Reading a minibinder against a DUF4265 domain-containing protein, one edit at a time

Target, a DUF4265 domain-containing protein from Actinomycetes: MLRAAVDDVGPGESFEQLWTRRVGDDLFEICCIPFFAYDLALGDVVRADSESGFVIRSVARRSGNGVARVAIVRSEDVEAVHSRLHDLIARTEYLCEWFAPGYVAIDLEPGRSHDELFEELGWLGDAVEVERILI
Starting binder, a minibinder of 63 residues: GEEFYLKEVFPVEKRDGYYKVSLILRNEKGEIYYVVFWVDASDPDEDEVEVDFDGNTFTIEIR

In silico complex, binder last:
């Protein structure tokens, strides 16, 4: 398990624990879809060591994948919008992980178009906030 | 070791023989940690799951 810094423009630091597997000396492959970490994706190979407290220092090799992160804006909408997101992701055949009922991370493979996914996410309008990272 | 406290617990989800447990933790320094655990869910009578983060044990209700 490695620790990845999360964007926090305020005081204090935030970290996300990422599942990884060791692939070399101080080299680890990310085995999950990051929910919060800065510019990291499934399959990235990263550098970390004990001197950094196993906080990721740099990316050694990009997988080529990106991430879409979708947050449901209001708690009263979570159940209905969650179901719509679940059905959309399943229908478009994306790999995803849910951090919470109102927050999903979607793996963006480099070898396919993502236009349909983002067009349909756009139709949810102000019900969600969408972030697209890396590709 | 460092002490961690529960800041937020999300509903436990069961999938493919595992419980997914998502937590937000806070340490004594005020740093925030986002953590996900995958725990074997082979016992159908379970109503709690135990997770360990850096030597800190948390018991989370499944329901």
């Amino acid at each position: 398990m490695l620790r990845a810094a999360v964007d926090d423009v305020g005081p204090g630091e935030s970290f996300e624990q990422l599942w990884t597997r060791r692939v070399g000396d101080d080299l680890f492959e990310i085995c999950c879809i990051p929910f919060f970490a800065y510019d990291l994706a499934l399959g990235d190979v990263v550098r970390a060591d004990s001197e950094s407290g196993f906080v990721i220092r740099s990316v050694a090799r990009r997988s080529g994948n990106g991430v879409a992160r979708v947050a449901i804006v209001r708690s009263e909408d979570v159940e209905a919008v969650h179901s719509r997101l679940h059905d959309l992701i399943a229908r478009t055949e994306y790999l995803c992980e849910w951090f919470a009922p109102g927050y999903v991370a979607i793996d963006l493979e480099p070898g396919r178009s993502h236009d349909e996914l983002f067009e349909e996410l756009g139709w949810l309008g102000d019900a969600v906030e969408v972030e697209r990272i890396l590709i | 070791g460092e002490e961690f406290y529960l800041k937020e617990v999300f509903p436990v989800e069961k999938r493919d023989g595992y419980y997914k447990v998502s937590l937000i933790l806070r340490n004594e320094k005020g740093e925030i940690y986002y953590v996900v655990f995958w725990v074997d869910a082979s016992d159908p009578d379970e109503d709690e799951v135990e997770v360990d983060f850096d030597g800190n044990t948390f018991t989370i209700e499944i329901r």
All structures and effects described here are computed from models of the complex; none is measured by experiment.

1. Problem: The first baseline is the starting binder. The edit is Arg15Lys, on the binder's second strand. Arg15 has no steady contact with the target in this model. Both side chains are long and positively charged. Does the exchange matter?
Solution: It does, and heavily: Arg15Lys is predicted to be strongly deleterious, so the baseline keeps Arg15. The model no longer settles on a trustworthy placement of the binder, which leaves no new contacts to read. Charge is conserved and no target contact is there to lose, so the contacts do not explain the size of this effect.

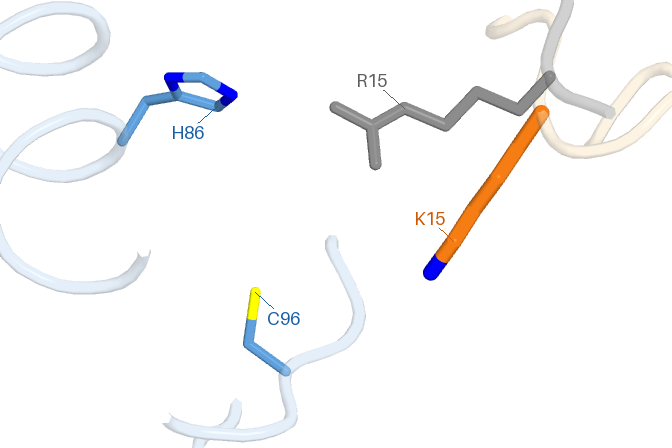
Arg15Lys laid onto the baseline's pose, with the old side chain in gray, the new one in orange and target residues His86 and Cys96 in blue. Dashes in these pictures mark polar contacts in a single prediction; the text counts only contacts that most of the models share.

2. Problem: The edit is Ile32His, on the binder's fourth strand. Ile32 pairs backbone to backbone with target Glu13 and Phe15, and its side chain rests against target Ser14. What happens when a greasy side chain becomes a polar ring?
Solution: Predicted binding is weaker, and Ile32 stays. No reliable pose comes out for the histidine version, so its contacts are unknown. A plausible reason is the loss of a hydrophobic side chain at this position, though the model does not show which contact fails first.

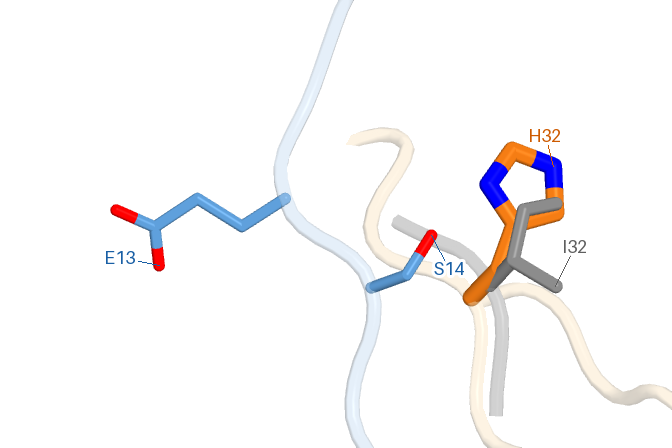
Ile32His beside target residues Glu13 and Ser14.

3. Problem: The edit is Lys20Tyr, on the third strand. The side chain of Lys20 hydrogen-bonds to the backbone of target Trp98. Tyrosine is also able to hydrogen-bond, but it is aromatic and uncharged. Can it stand in for lysine?
Solution: Lys20Tyr is predicted to destabilize the complex by a large margin, and the baseline is unchanged. The modelled complex loses its defined arrangement, so there is no sign that tyrosine recovers the bond to Trp98. The lost positive charge probably contributes.

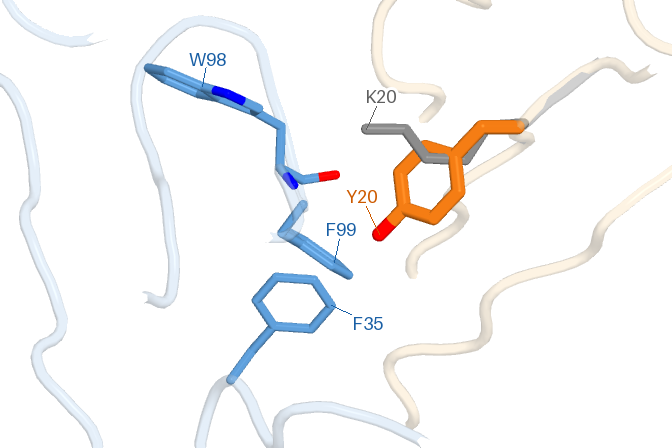
Lys20Tyr laid onto the baseline's pose, near target residues Phe35, Trp98 and Phe99.

4. Problem: The edit is Phe10Val, on the first strand. Phe10 packs against target Phe99 and Ala100. Valine is hydrophobic too, but much smaller and without a ring. Is greasiness alone enough?
Solution: Apparently not. The edit is predicted to be deleterious, and Phe10 remains in the baseline. Valine's contacts cannot be read, because the prediction gives no dependable pose. The simplest inference is that valine offers too little surface to cover Phe99 and Ala100.

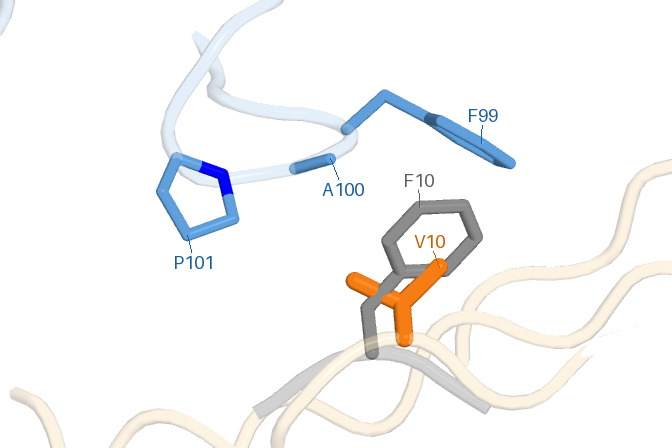
Phe10Val beside target residues Phe99, Ala100 and Pro101.

5. Problem: The edit is Tyr34Asp, on the fourth strand. Tyr34 pairs through its backbone with target Phe15 and Gln17, while its side chain packs on target Glu16, Phe36 and Phe99. What does a small, negatively charged residue do here?
Solution: Predicted binding is far weaker, and the baseline keeps Tyr34. The binder's position on the target becomes uncertain in the model. The chemistry offers a likely reason: aspartate brings a negative charge close to two phenylalanines and to Glu16, itself negative.

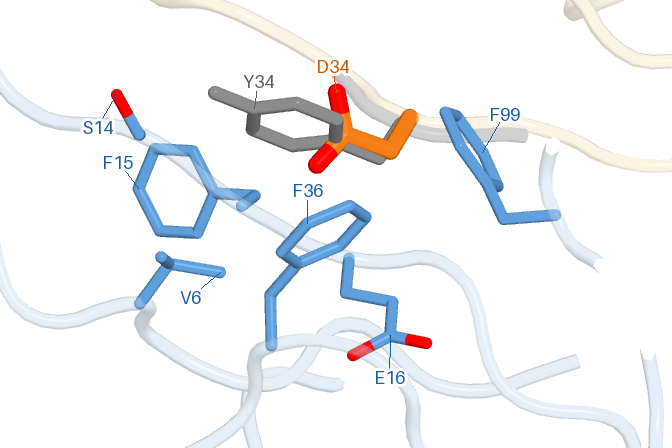
Tyr34Asp laid onto the baseline's pose, with target residues Val6, Ser14, Phe15, Glu16, Phe36 and Phe99.

6. Problem: The edit is Tyr33Phe, next door on the fourth strand. Tyr33 hydrogen-bonds to target Arg3 and packs on Arg3 and Phe15. Phenylalanine keeps the ring but drops the hydroxyl. Is the hydrogen bond worth having?
Solution: Tyr33Phe is predicted to be beneficial, and it is carried into the baseline. Phe33 still packs on Arg3 and Phe15; only the hydrogen bond is gone. Perhaps a purely hydrophobic ring suits this spot better than one with a polar group to satisfy.

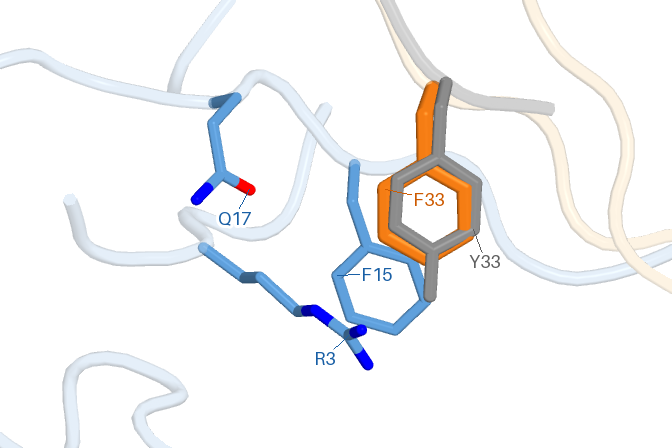
Tyr33Phe beside target residues Arg3, Phe15 and Gln17.

7. Problem: The baseline now carries Phe33. The edits are Phe33Trp/Tyr34Val, two neighbors on the fourth strand. Phe33 packs on target Arg3 and Phe15. Tyr34 packs on target Val6, Glu16, Phe36 and Phe99 and keeps its backbone pairing with Phe15 and Gln17. One side chain grows while the other shrinks; do they balance?
Solution: The pair is predicted to be strongly deleterious, and neither edit is kept. No new contacts can be trusted. Too much bulk at 33, too little at 34, or both could be responsible, and this step cannot separate them.

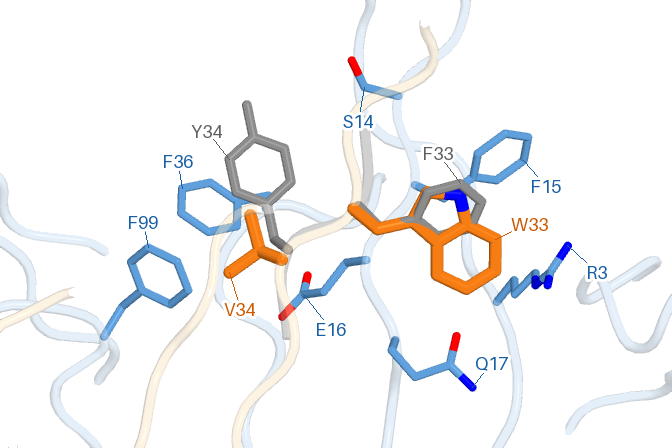
Phe33Trp/Tyr34Val laid onto the baseline's pose, with target residues Arg3, Ser14, Phe15, Glu16, Gln17, Phe36 and Phe99.

8. Problem: The edits are Ser22Lys/Phe53Ser. On the third strand, the side chain of Ser22 hydrogen-bonds to the backbone of target Phe99 and also touches that residue. On the fifth strand, Phe53 packs on target Gln17. How does the interface take a long charged residue at one site and a small polar one at the other?
Solution: Badly: the combination is predicted to destabilize the complex severely, and the baseline stands. The model gives no firm pose. Lysine's size and charge beside Phe99 may hurt, as may losing the ring at 53, but the blame cannot be divided.

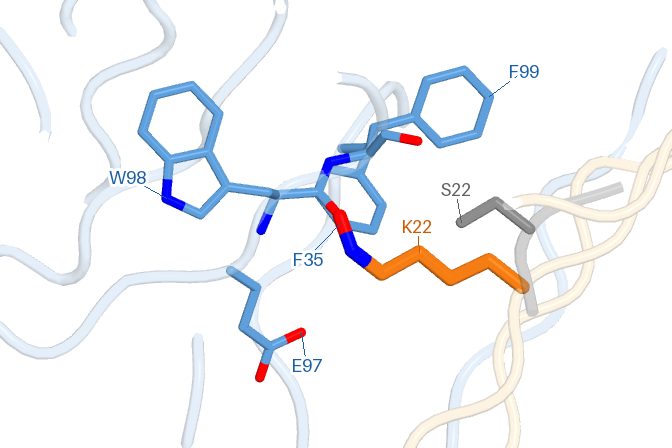
Ser22Lys beside target residues Phe35, Glu97, Trp98 and Phe99.

9. Problem: The edits are Leu23Met/Asp54Glu. Leu23, on the third strand, only grazes target Phe99. Asp54, in a loop, forms a salt bridge with target Arg3. Both replacements keep the chemical character of the original. Is anything gained?
Solution: Predicted binding is stronger, and both edits join the baseline. Yet the contacts look the same as before: Met23 still grazes Phe99, and Glu54 still pairs with Arg3. The contacts therefore do not explain the gain, nor do they show which edit supplies it.

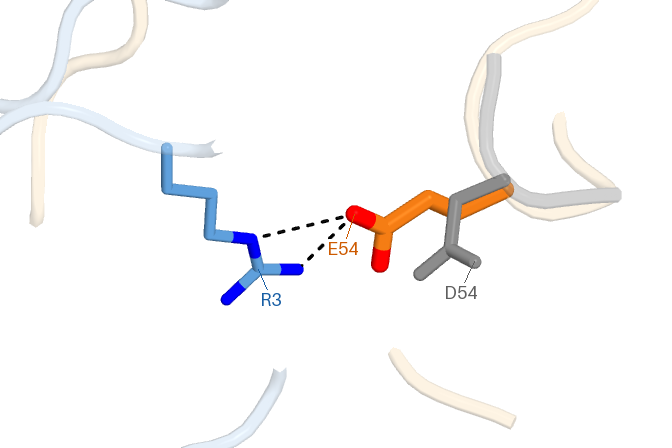
Asp54Glu beside target residue Arg3.

10. Problem: The baseline now carries Phe33, Met23 and Glu54. The edit is Tyr34Phe. Tyr34 packs on target Val6, Glu16, Phe36 and Phe99, with backbone pairing to Phe15 and Gln17. Does its hydroxyl matter?
Solution: Hardly, it seems. The edit is predicted to be neutral, and the baseline keeps Tyr34. Phe34 retains the backbone pairing and the packing on Glu16, Phe36 and Phe99, touching Val9 instead of Val6. The ring probably does most of the side chain's work.

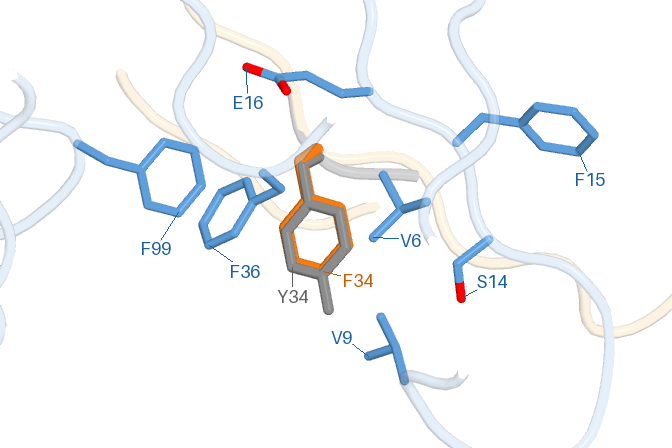
Tyr34Phe beside target residues Val6, Val9, Ser14, Phe15, Glu16, Phe36 and Phe99.

11. Problem: The edits are Glu2Ala/Met23Arg. Glu2, in a loop, forms a salt bridge with target Arg3. Met23 grazes target Phe99. One edit removes a negative charge, and the other adds a positive one. What follows?
Solution: The double edit is predicted to be highly deleterious, so Glu2 and Met23 stay. The modelled pose is no longer dependable. Alanine cannot form a salt bridge with Arg3, which is a likely part of the cost, but the share due to Met23Arg remains unknown.

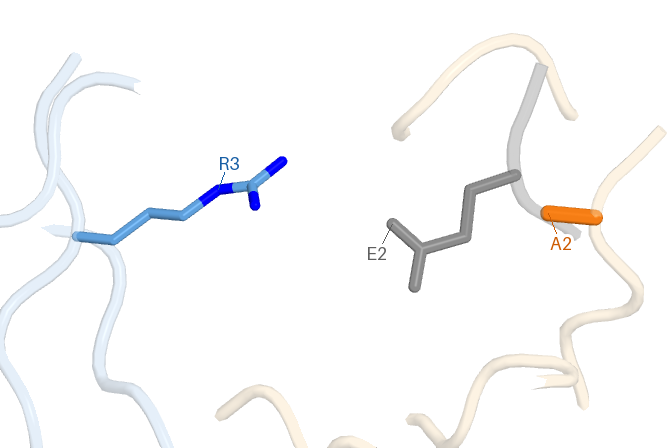
Glu2Ala beside target residue Arg3.

12. Problem: The edit is Trp38Tyr, on the fourth strand. Trp38 packs on target Trp19 and Glu97. Tyrosine is a smaller aromatic with a hydroxyl group. Does the trade pay?
Solution: Trp38Tyr is predicted to stabilize the complex by a large margin, and it enters the baseline. Tyr38 still packs on Trp19 and Glu97 and adds a hydrogen bond to Glu97. Elsewhere, the salt bridge between binder Lys20 and Glu97 disappears. The new polar contact with a charged residue may account for some of the gain.

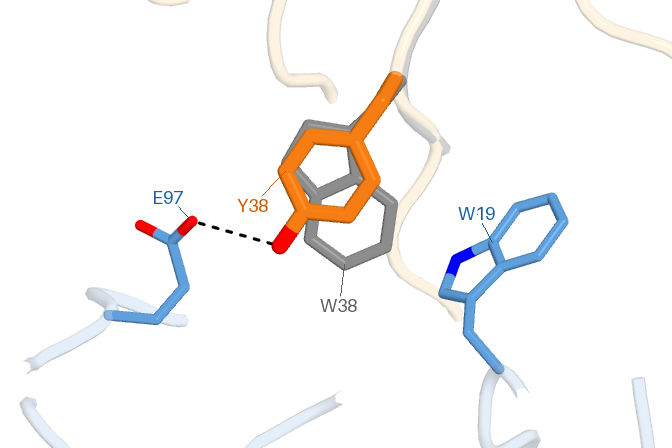
Trp38Tyr beside target residues Trp19 and Glu97.

13. Problem: The baseline now also carries Tyr38. The edit is Lys20Trp. Lys20 packs on target Glu97, and its side chain hydrogen-bonds to the backbone of target Trp98. Can a large aromatic ring replace it?
Solution: The prediction is strongly against it, with far weaker binding, and Lys20 stays. Trp20 still packs on Glu97 but loses the hydrogen bond to Trp98. The salt bridge from binder Arg15 to Glu97 and the packing of Tyr38 on Glu97 vanish as well. Tryptophan's bulk and lack of charge plausibly disturb this shared site.

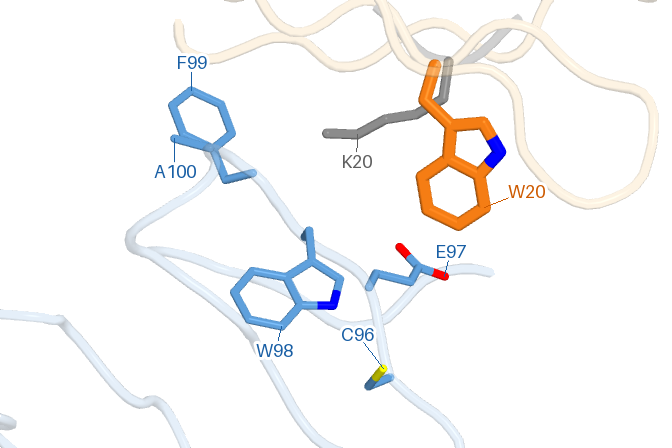
Lys20Trp beside target residues Cys96, Glu97, Trp98, Phe99 and Ala100.

14. Problem: The edit is Ser22Tyr. Ser22 bonds through its side chain to the backbone of target Phe99 and packs on the same residue. Tyrosine also has a hydroxyl, on a much larger side chain. Is there room?
Solution: Probably not. Ser22Tyr is predicted to be strongly deleterious, and the baseline does not change. The model finds no settled pose, so the new contacts are unknown. Size is the natural suspect, since a hydroxyl is present in both residues.

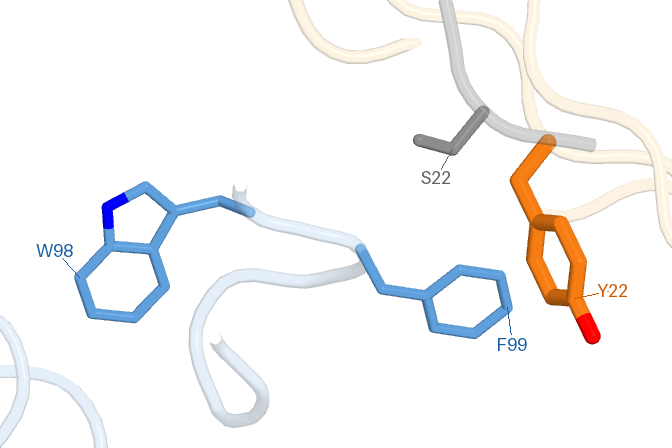
Ser22Tyr beside target residues Trp98 and Phe99.

15. Problem: The edit is Phe33Asn. Phe33 packs on target Arg3, Phe15 and Gln17. Asparagine is small and polar, able to hydrogen-bond but poor at hydrophobic packing. Which matters more?
Solution: Packing, by this prediction: the edit is deleterious, and Phe33 is retained. Asn33 gains a hydrogen bond to Gln17, and binder Val35 picks up a contact with target Met1, but Phe33's packing is lost. The new contacts seem not to repay the missing ring.

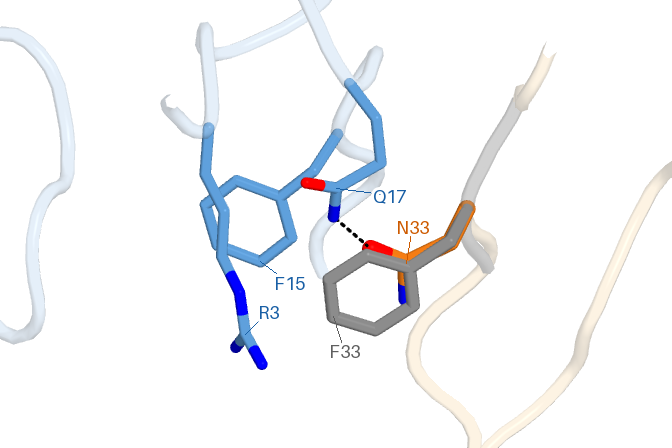
Phe33Asn beside target residues Arg3, Phe15 and Gln17.

16. Problem: The edit is Phe10Tyr. Phe10 packs on target Phe99 and Ala100. Tyrosine keeps the ring and adds a hydroxyl. Does the addition help?
Solution: There is no real change; the edit is predicted to be neutral, and the baseline keeps Phe10. Tyr10 holds the packing on Phe99 and Ala100 and also reaches Pro101. That extra contact brings no clear predicted benefit, which suggests that the shared ring is what counts.

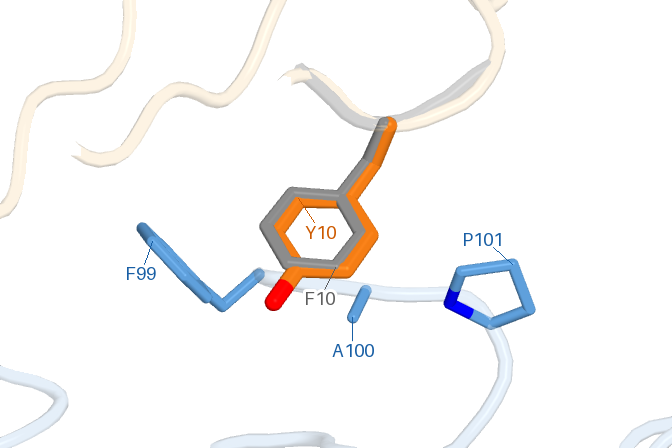
Phe10Tyr beside target residues Phe99, Ala100 and Pro101.

17. Problem: The edits are Tyr34His/Phe53Val. Tyr34 packs on target Val6, Glu16, Phe36 and Phe99 and pairs through its backbone with Phe15 and Gln17. Phe53 packs on target Gln17. Will a smaller, more polar ring and a compact aliphatic residue do?
Solution: Together they are predicted to destabilize the complex greatly, and both are dropped. No trustworthy pose remains. Reduced hydrophobic surface is a reasonable explanation for either position, but the edits are not tested apart.

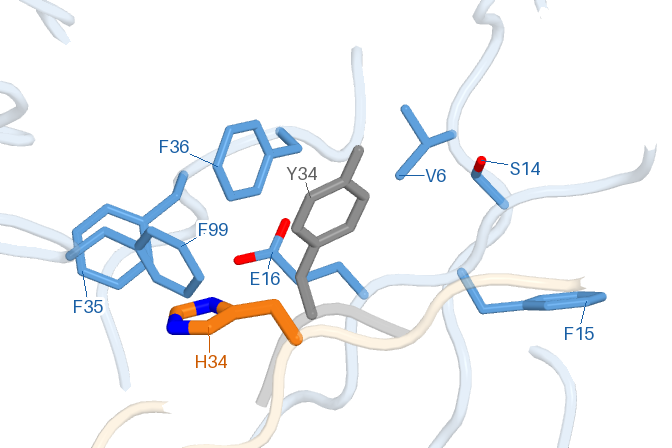
Tyr34His laid onto the baseline's pose, with target residues Val6, Ser14, Phe15, Glu16, Phe35, Phe36 and Phe99.

18. Problem: The edits are Ile24Phe/Ile32Ala. Ile24, on the third strand, packs on target Phe99. Ile32 pairs through its backbone with target Glu13 and Phe15 and rests on Ser14. One side chain is enlarged, the other cut back. How does the complex respond?
Solution: Predicted binding is much weaker, and both isoleucines stay. The contacts cannot be read from so uncertain a model. Extra bulk at 24 and lost hydrophobic surface at 32 are both possible causes, and nothing here tells them apart.

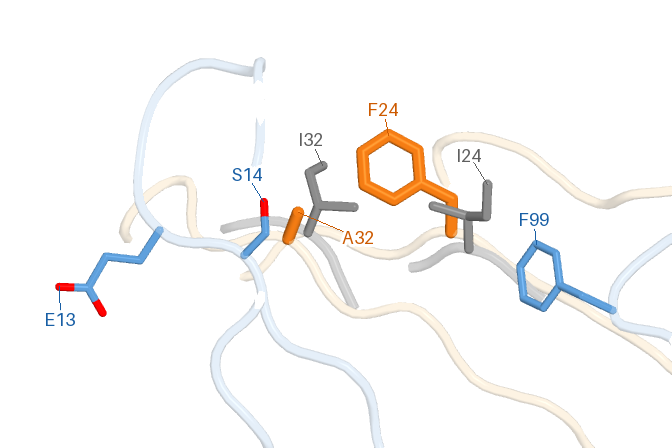
Ile24Phe/Ile32Ala beside target residues Glu13, Ser14 and Phe99.

The best design overall is the baseline set at step 12. It carries Tyr33Phe, Leu23Met, Asp54Glu and Trp38Tyr, and its predicted binding is far stronger than that of the starting binder.
Best design: GEEFYLKEVFPVEKRDGYYKVSMILRNEKGEIFYVVFYVDASDPDEDEVEVDFEGNTFTIEIR

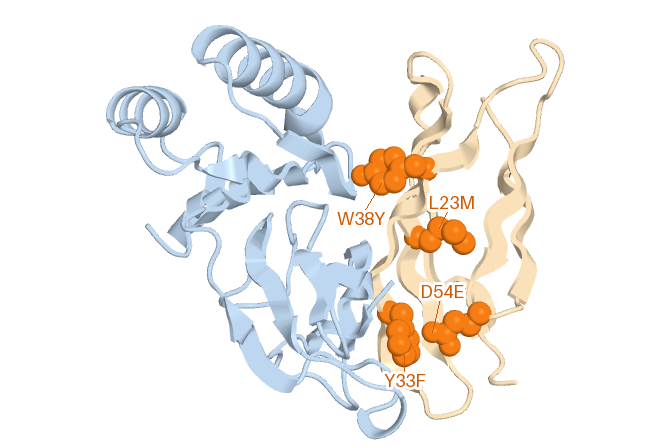
The whole complex, with the target in pale blue, the binder in pale orange and the side chains that differ from the start as orange spheres.

What this target wants from a binder

The predictions favor a fourth binder strand that pairs with the target's Glu13 to Gln17 stretch. Position 33 does best with phenylalanine; asparagine is worse, and tryptophan fails alongside another edit. Position 34 wants a large aromatic, either tyrosine or phenylalanine, and not aspartate. Position 32 favors isoleucine over histidine.

Around target Phe99, position 10 needs an aromatic ring, with phenylalanine and tyrosine about equal and valine too little. Position 22 favors small serine; tyrosine is strongly disfavored, and lysine fails in a pair. Isoleucine at 24 and phenylalanine at 53 are best left alone, though their replacements are tested only in combinations.

Near target Glu97, the predictions favor lysine at 20, not an aromatic, and tyrosine at 38. Arginine at 15 pairs with Glu97 in the best design, and even lysine is a poor substitute. Near target Arg3, acidic residues at 2 and 54 make salt bridges and look worth keeping, though neither is tested alone.

In short, the predictions favor rings over the target's hydrophobic patches and charges opposite to those of Arg3 and Glu97. They advise against bulk at 22, aromatics at 20 and negative charge at 34.